User: The target is a ribbon-helix-helix domain-containing protein from Alphaproteobacteria: MPPAIRKCSVSIAGHATSISLEADFWLALKAIAARRGVSLNALIAGIDSRREGNLSSALRVFVLNDLQALLTAAGFSTDPSPSDLSPDPDPPASSPPG

The starting nanobody is: QVQLVESGGGLVQAGGSLTLSCVASGRPLWQYNVGWFRQAPGKEREFVAAIMAFSPDINYADSVKGRFTISRDDAKNTVYLQMNSLKPEETAVYYCAARTTADDPTRPENYYYWGQGTQVTVSS

Where do they meet?

Reply: On a mostly helical surface. In the binder's CDR1, Trp30 lies against target Ile47 and Arg50. CDR2's Phe54 sits among target Arg36, Val38, Leu43, Gly46, Ile47 and Phe62, while CDR3 reaches target Arg35, Arg36, Ala69, Thr72 and Ala73. All structures and outcomes here are a model's predictions, not laboratory measurements.

User: The first step mutates the binder with Arg27→Lys, Thr101→Arg and Tyr111→Leu. What happens?

Reply: Predicted affinity decreases sharply. Binder Arg27 originally hydrogen-bonds to target Gln68, Thr101 grazes target Arg35, and Tyr111 has no stable contact. The variant cannot be placed reliably, though the new arginine might repel target Arg35.

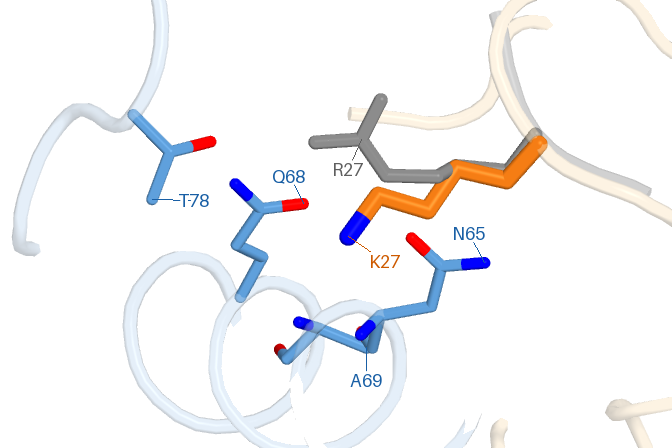
Arg27→Lys overlaid on the earlier pose near target Gln68, with the old side chain gray, the new orange and target residues blue. Each close-up shows one of several predicted models, with close polar atoms joined by dashes; a bond that most other predictions lack is treated as absent in the text.

User: What about Ala53→Asp, Thr100→Asn and Tyr113→Asp?

Reply: These are predicted to weaken binding. In the starting binder, Ala53 skims target Arg36 and Arg50, Thr100 rests on target Arg36, and Tyr113 hydrogen-bonds to target Ala69's backbone. The new contacts are uncertain, leaving the cause open.

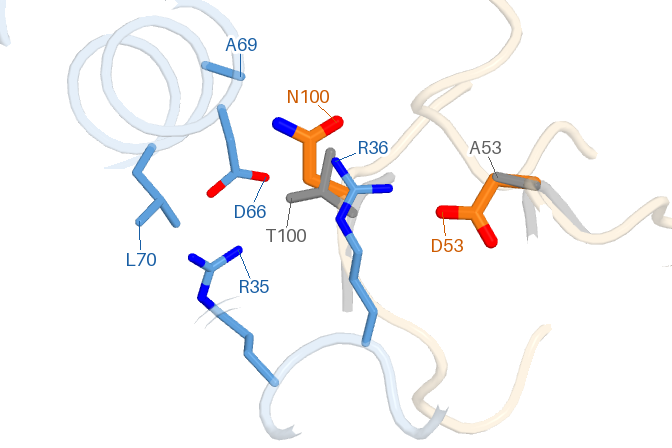
Thr100→Asn and Ala53→Asp overlaid on the earlier pose, with target Arg35 and Arg36.

User: And Phe54→Ile with Tyr112→His?

Reply: The modelled interface deteriorates, and no dependable pose emerges. Isoleucine may fill Phe54's largely hydrophobic pocket poorly, or histidine may be a poor substitute against target Ala73.

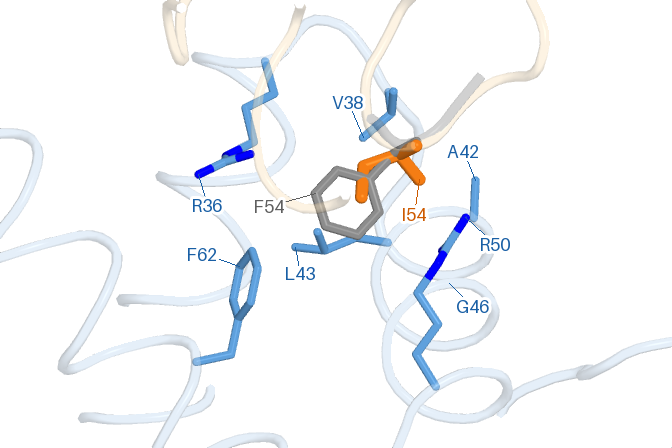
Phe54→Ile among target Val38, Leu43 and Phe62.

User: How do Trp30→Tyr and Thr100→Ile fare?

Reply: Predicted affinity increases, making this the working design. Binder Tyr30 keeps tryptophan's contact with target Arg50 but loses target Ile47. Where threonine meets only target Arg36, Ile100 also reaches target Ala69 and Leu70, and its backbone hydrogen-bonds to target Arg35. A larger nonpolar side chain plausibly suits that patch, although neither mutation is tested alone.

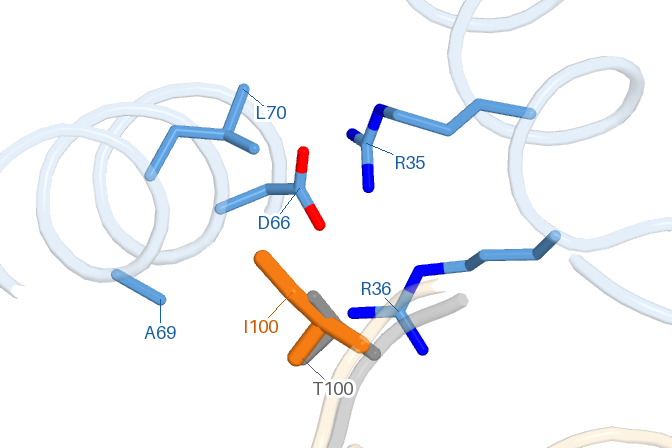
Thr100→Ile beside target Arg36, Ala69 and Leu70.

User: From there, what do Tyr30→Phe, Met52→Asn and Phe54→Met do?

Reply: They are predicted to destabilize the complex greatly, leaving its arrangement unclear. Binder Met52 only brushes target Arg36, so exchanging Phe54's rigid ring for flexible methionine seems a likelier cause, though Tyr30's lost hydroxyl could also matter.

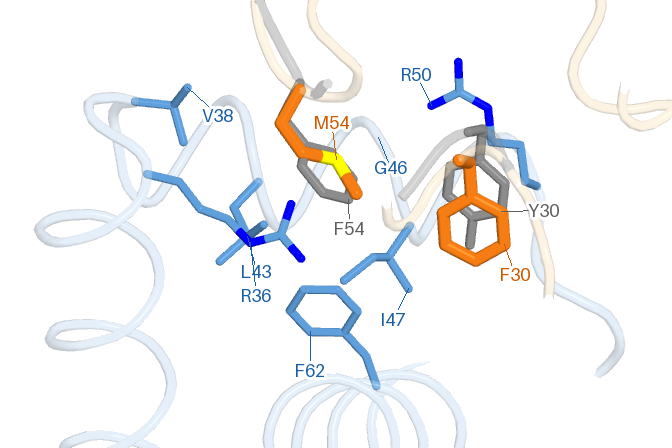
Phe54→Met and Tyr30→Phe overlaid on the earlier pose, with target Arg50 and Phe62.

User: Suppose the mutations are Tyr30→Phe, Ile100→Phe and Tyr112→Asp.

Reply: A large decrease in predicted affinity follows, with no trustworthy placement. A ring may crowd the space binder Ile100 occupies, and aspartate would put a charge beside nonpolar target Ala73.

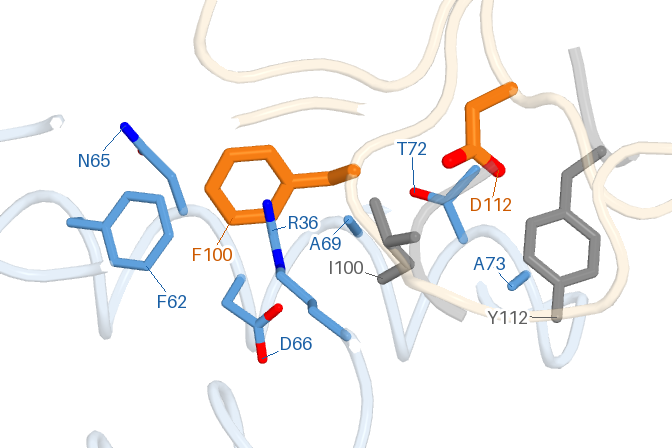
Ile100→Phe and Tyr112→Asp near target Arg36, Ala69 and Ala73.

User: What comes of Arg27→Ala and Leu29→Ile in CDR1?

Reply: Predicted affinity is about unchanged, and the working design stays. Alanine gives up arginine's hydrogen bonds to target Asn65 and Gln68, suggesting they contribute little. Neither residue at binder position 29 makes lasting contact.

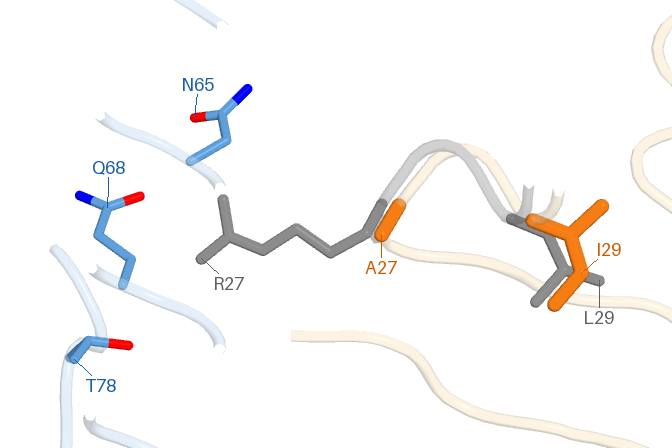
Arg27→Ala and Leu29→Ile with target Asn65 and Gln68.

User: And Arg27→Ala with Tyr112→Phe and Tyr113→Leu?

Reply: This step is predicted to strengthen binding greatly, and all three mutations carry forward. Binder Phe112 covers target Ala69, Thr72 and Ala73, where tyrosine meets only the last. Their small, methyl-bearing side chains may welcome a nonpolar ring. Binder Ala27 and Leu113 lose their predecessors' hydrogen bonds, while Gln31 gains one to target Asn65. The previous step suggests that the gain involves the CDR3 pair, but cannot separate the two.

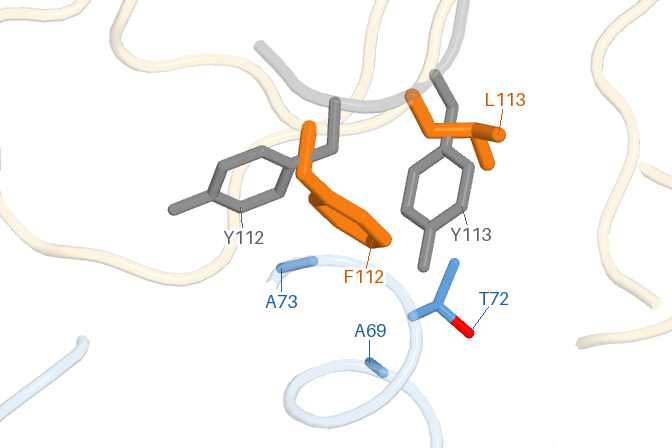
Tyr112→Phe and Tyr113→Leu beside target Ala69, Thr72 and Ala73.

User: What follows from Tyr30→Trp and Phe54→Gly?

Reply: The modelled interface deteriorates severely, with no clear pose. Tryptophan is accommodated in the starting binder, so suspicion falls on glycine, which would vacate the pocket around target Leu43 and Phe62 and loosen CDR2.

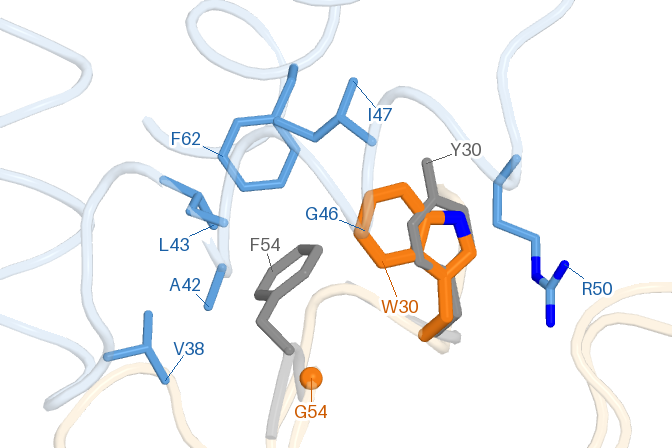
Phe54→Gly and Tyr30→Trp with target Leu43, Arg50 and Phe62.

User: How about Leu29→Ile, Tyr32→Phe and Met52→Ser?

Reply: The modelled interface improves, and the working design adopts all three. Their own contacts do not explain it: Ile29 stays unengaged, Phe32 skims target Arg36 and Ala69 just as tyrosine does, and Ser52 loses methionine's faint contacts. The effect may be indirect, since binder Tyr30 now reaches target Phe62, while binder Gln31 hydrogen-bonds to that residue's backbone and leans on target Asn65.

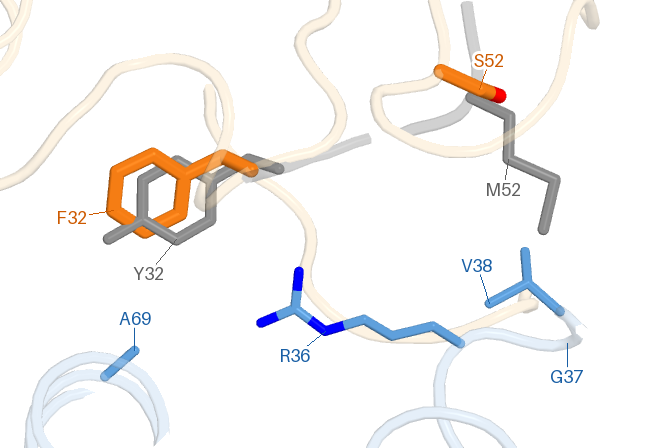
Tyr32→Phe and Met52→Ser near target Arg36, Val38 and Ala69.

User: What if Tyr30→Trp, Ile100→Thr and Phe112→Tyr restore the original residues?

Reply: Predicted affinity decreases steeply, and the binder shifts. Trp30 regains target Ile47, but Thr100 loses target Ala69 and Leu70, and Tyr112 keeps only target Ala73. Binder Gln31's hydrogen bonds to target Phe62 and Asn65 also vanish. Reduced coverage of that helix probably contributes.

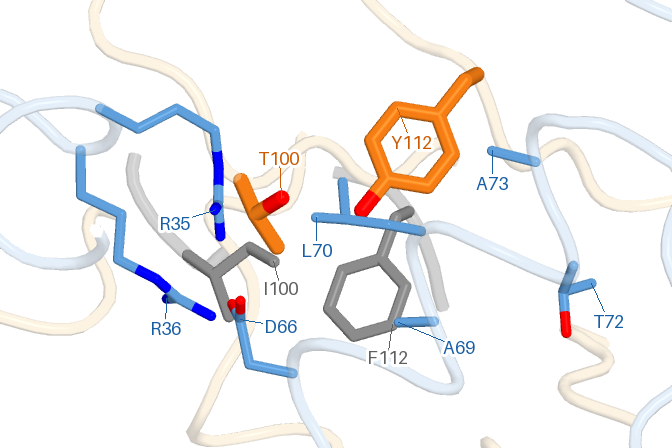
Ile100→Thr and Phe112→Tyr with target Ala69, Leu70 and Ala73.

User: And Phe32→Tyr, Ile100→Arg and Phe112→Leu?

Reply: Together they are predicted to weaken binding substantially. The geometry is unresolved, but arginine would bring positive charge beside target Arg35 and Arg36, and leucine may cover less helix than binder Phe112.

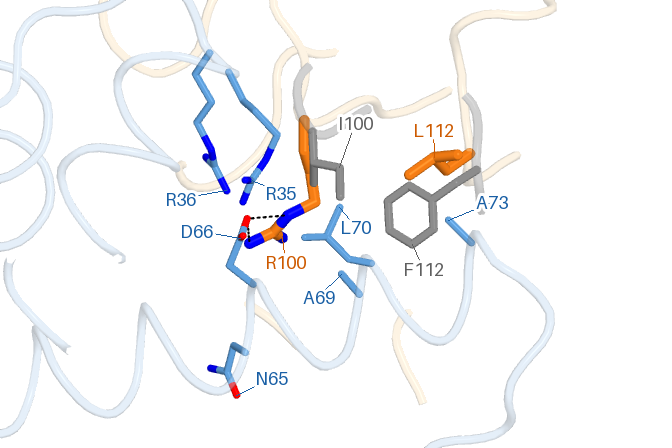
Ile100→Arg and Phe112→Leu near target Arg35, Arg36 and Ala73.

User: What is the result of Tyr30→Arg, Phe54→Tyr and Ile100→Leu?

Reply: The set is predicted to destabilize the complex markedly, and the new contacts cannot be assigned. Binder Arg30 could repel target Arg50, Tyr54 could bury a hydroxyl among nonpolar groups, and Leu100 branches differently from isoleucine.

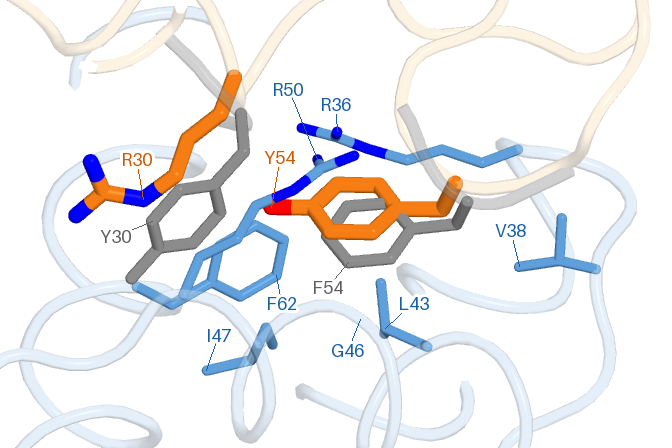
Phe54→Tyr and Tyr30→Arg with target Leu43, Arg50 and Phe62.

User: What about Phe54→Leu, Ile100→Leu and Phe112→Leu?

Reply: Predicted affinity decreases greatly. Binder Leu54 retains target Leu43 and Gly46 but loses Val38, Ile47 and Phe62. Binder Leu100 adds a backbone hydrogen bond to target Arg36, yet its packing shrinks to target Leu70, and binder Leu112 makes only glancing contact. All three remain hydrophobic, so shape appears to matter too.

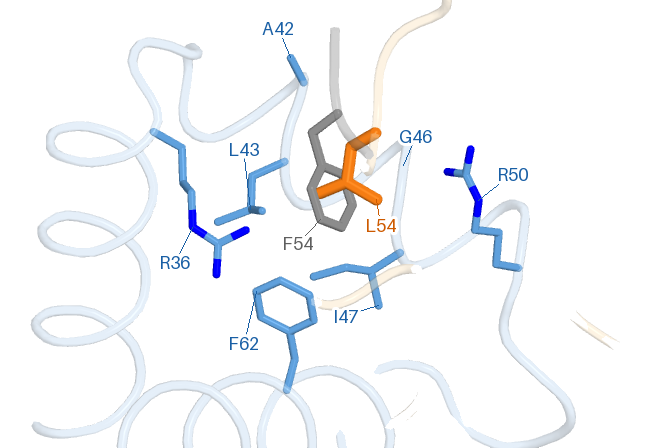
Phe54→Leu among target Leu43, Gly46, Ile47 and Phe62.

User: How does the binder respond to Ala27→Ile, Phe54→Ser and Ile100→Thr?

Reply: Its modelled interface deteriorates badly, without a credible pose. Binder Ala27 hardly reaches target Asn65, so the likelier problem is putting small polar side chains at two sites of nonpolar packing.

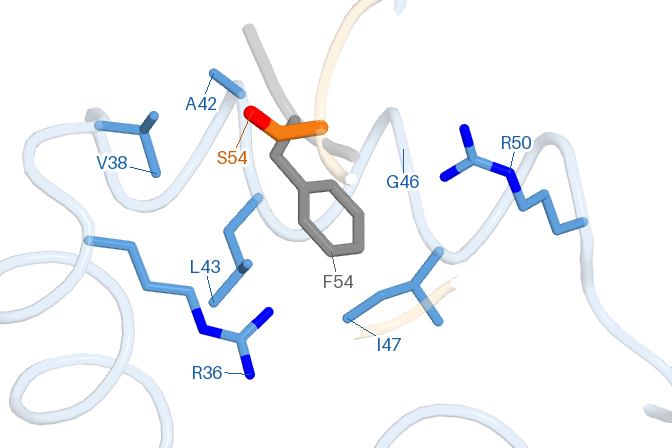
Phe54→Ser near target Val38, Leu43 and Ile47.

User: And to Ser55→Phe with Ala102→Gln?

Reply: The pair is predicted to weaken binding considerably. Binder Phe55, like serine, merely grazes target Val38. Binder Gln102 keeps alanine's contacts with target Arg35 and Arg36, adding target Gly37 and a hydrogen bond to target Ala34's backbone. Binder Phe54 loses target Val38, but the contacts do not readily explain so large a drop.

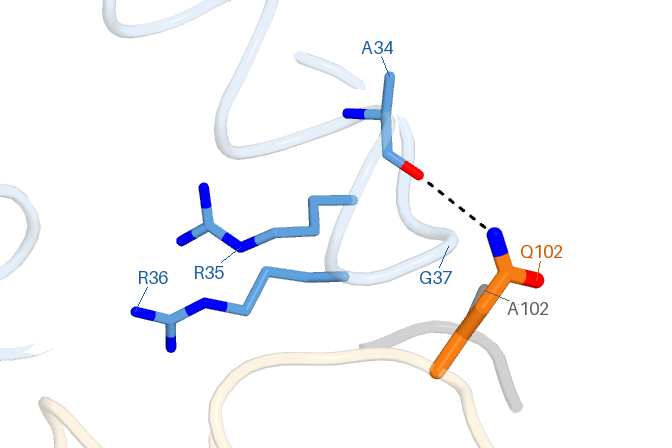
Ala102→Gln beside target Ala34, Arg35, Arg36 and Gly37.

User: What do Gln31→Ser, Ala102→Leu and Phe112→Tyr give?

Reply: Predicted affinity decreases, and the pose moves. The shorter Ser31 keeps its backbone hydrogen bond to target Arg36 but loses target Phe62 and Asn65. Binder Leu102 trades target Arg36 for Gly37. Binder Tyr112 preserves phenylalanine's contacts here, so the other mutations may matter more.

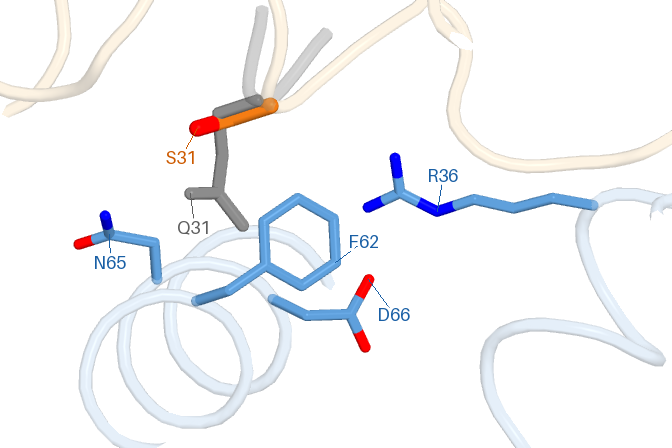
Gln31→Ser with target Arg36, Phe62 and Asn65.

User: Which design is best overall?

Reply: The working design from the tenth step, with predicted affinity far above the start and a confidently modelled interface. It carries Arg27→Ala, Leu29→Ile, Trp30→Tyr, Tyr32→Phe, Met52→Ser, Thr100→Ile, Tyr112→Phe and Tyr113→Leu.

Its sequence is: QVQLVESGGGLVQAGGSLTLSCVASGAPIYQFNVGWFRQAPGKEREFVAAISAFSPDINYADSVKGRFTISRDDAKNTVYLQMNSLKPEETAVYYCAARITADDPTRPENYFLWGQGTQVTVSS

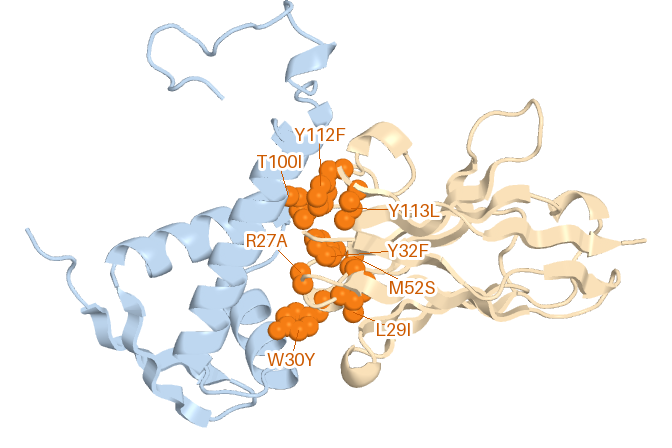
The whole complex, with the target pale blue, the binder pale orange and side chains differing from the start as orange spheres.

User: What does this target want from a binder?

Reply: The predictions favor nonpolar side chains of particular shapes: binder Phe54 in the pocket around target Leu43 and Phe62, Ile100 between target Arg36 and Leu70, and Phe112 across target Ala69, Thr72 and Ala73. Around these, they favor binder Tyr30 against target Arg50 and Gln31 hydrogen-bonding to the helix. Binder Ala102's backbone bond to target Arg35 and framework Asp74's salt bridge to target Arg50 appear in both the starting and best designs.

They disfavor combinations that replace Phe54 or Ile100, shorten Gln31, enlarge Ala102, or put arginine beside the target's arginines. Because the mutations come in groups, each single-position preference remains an inference.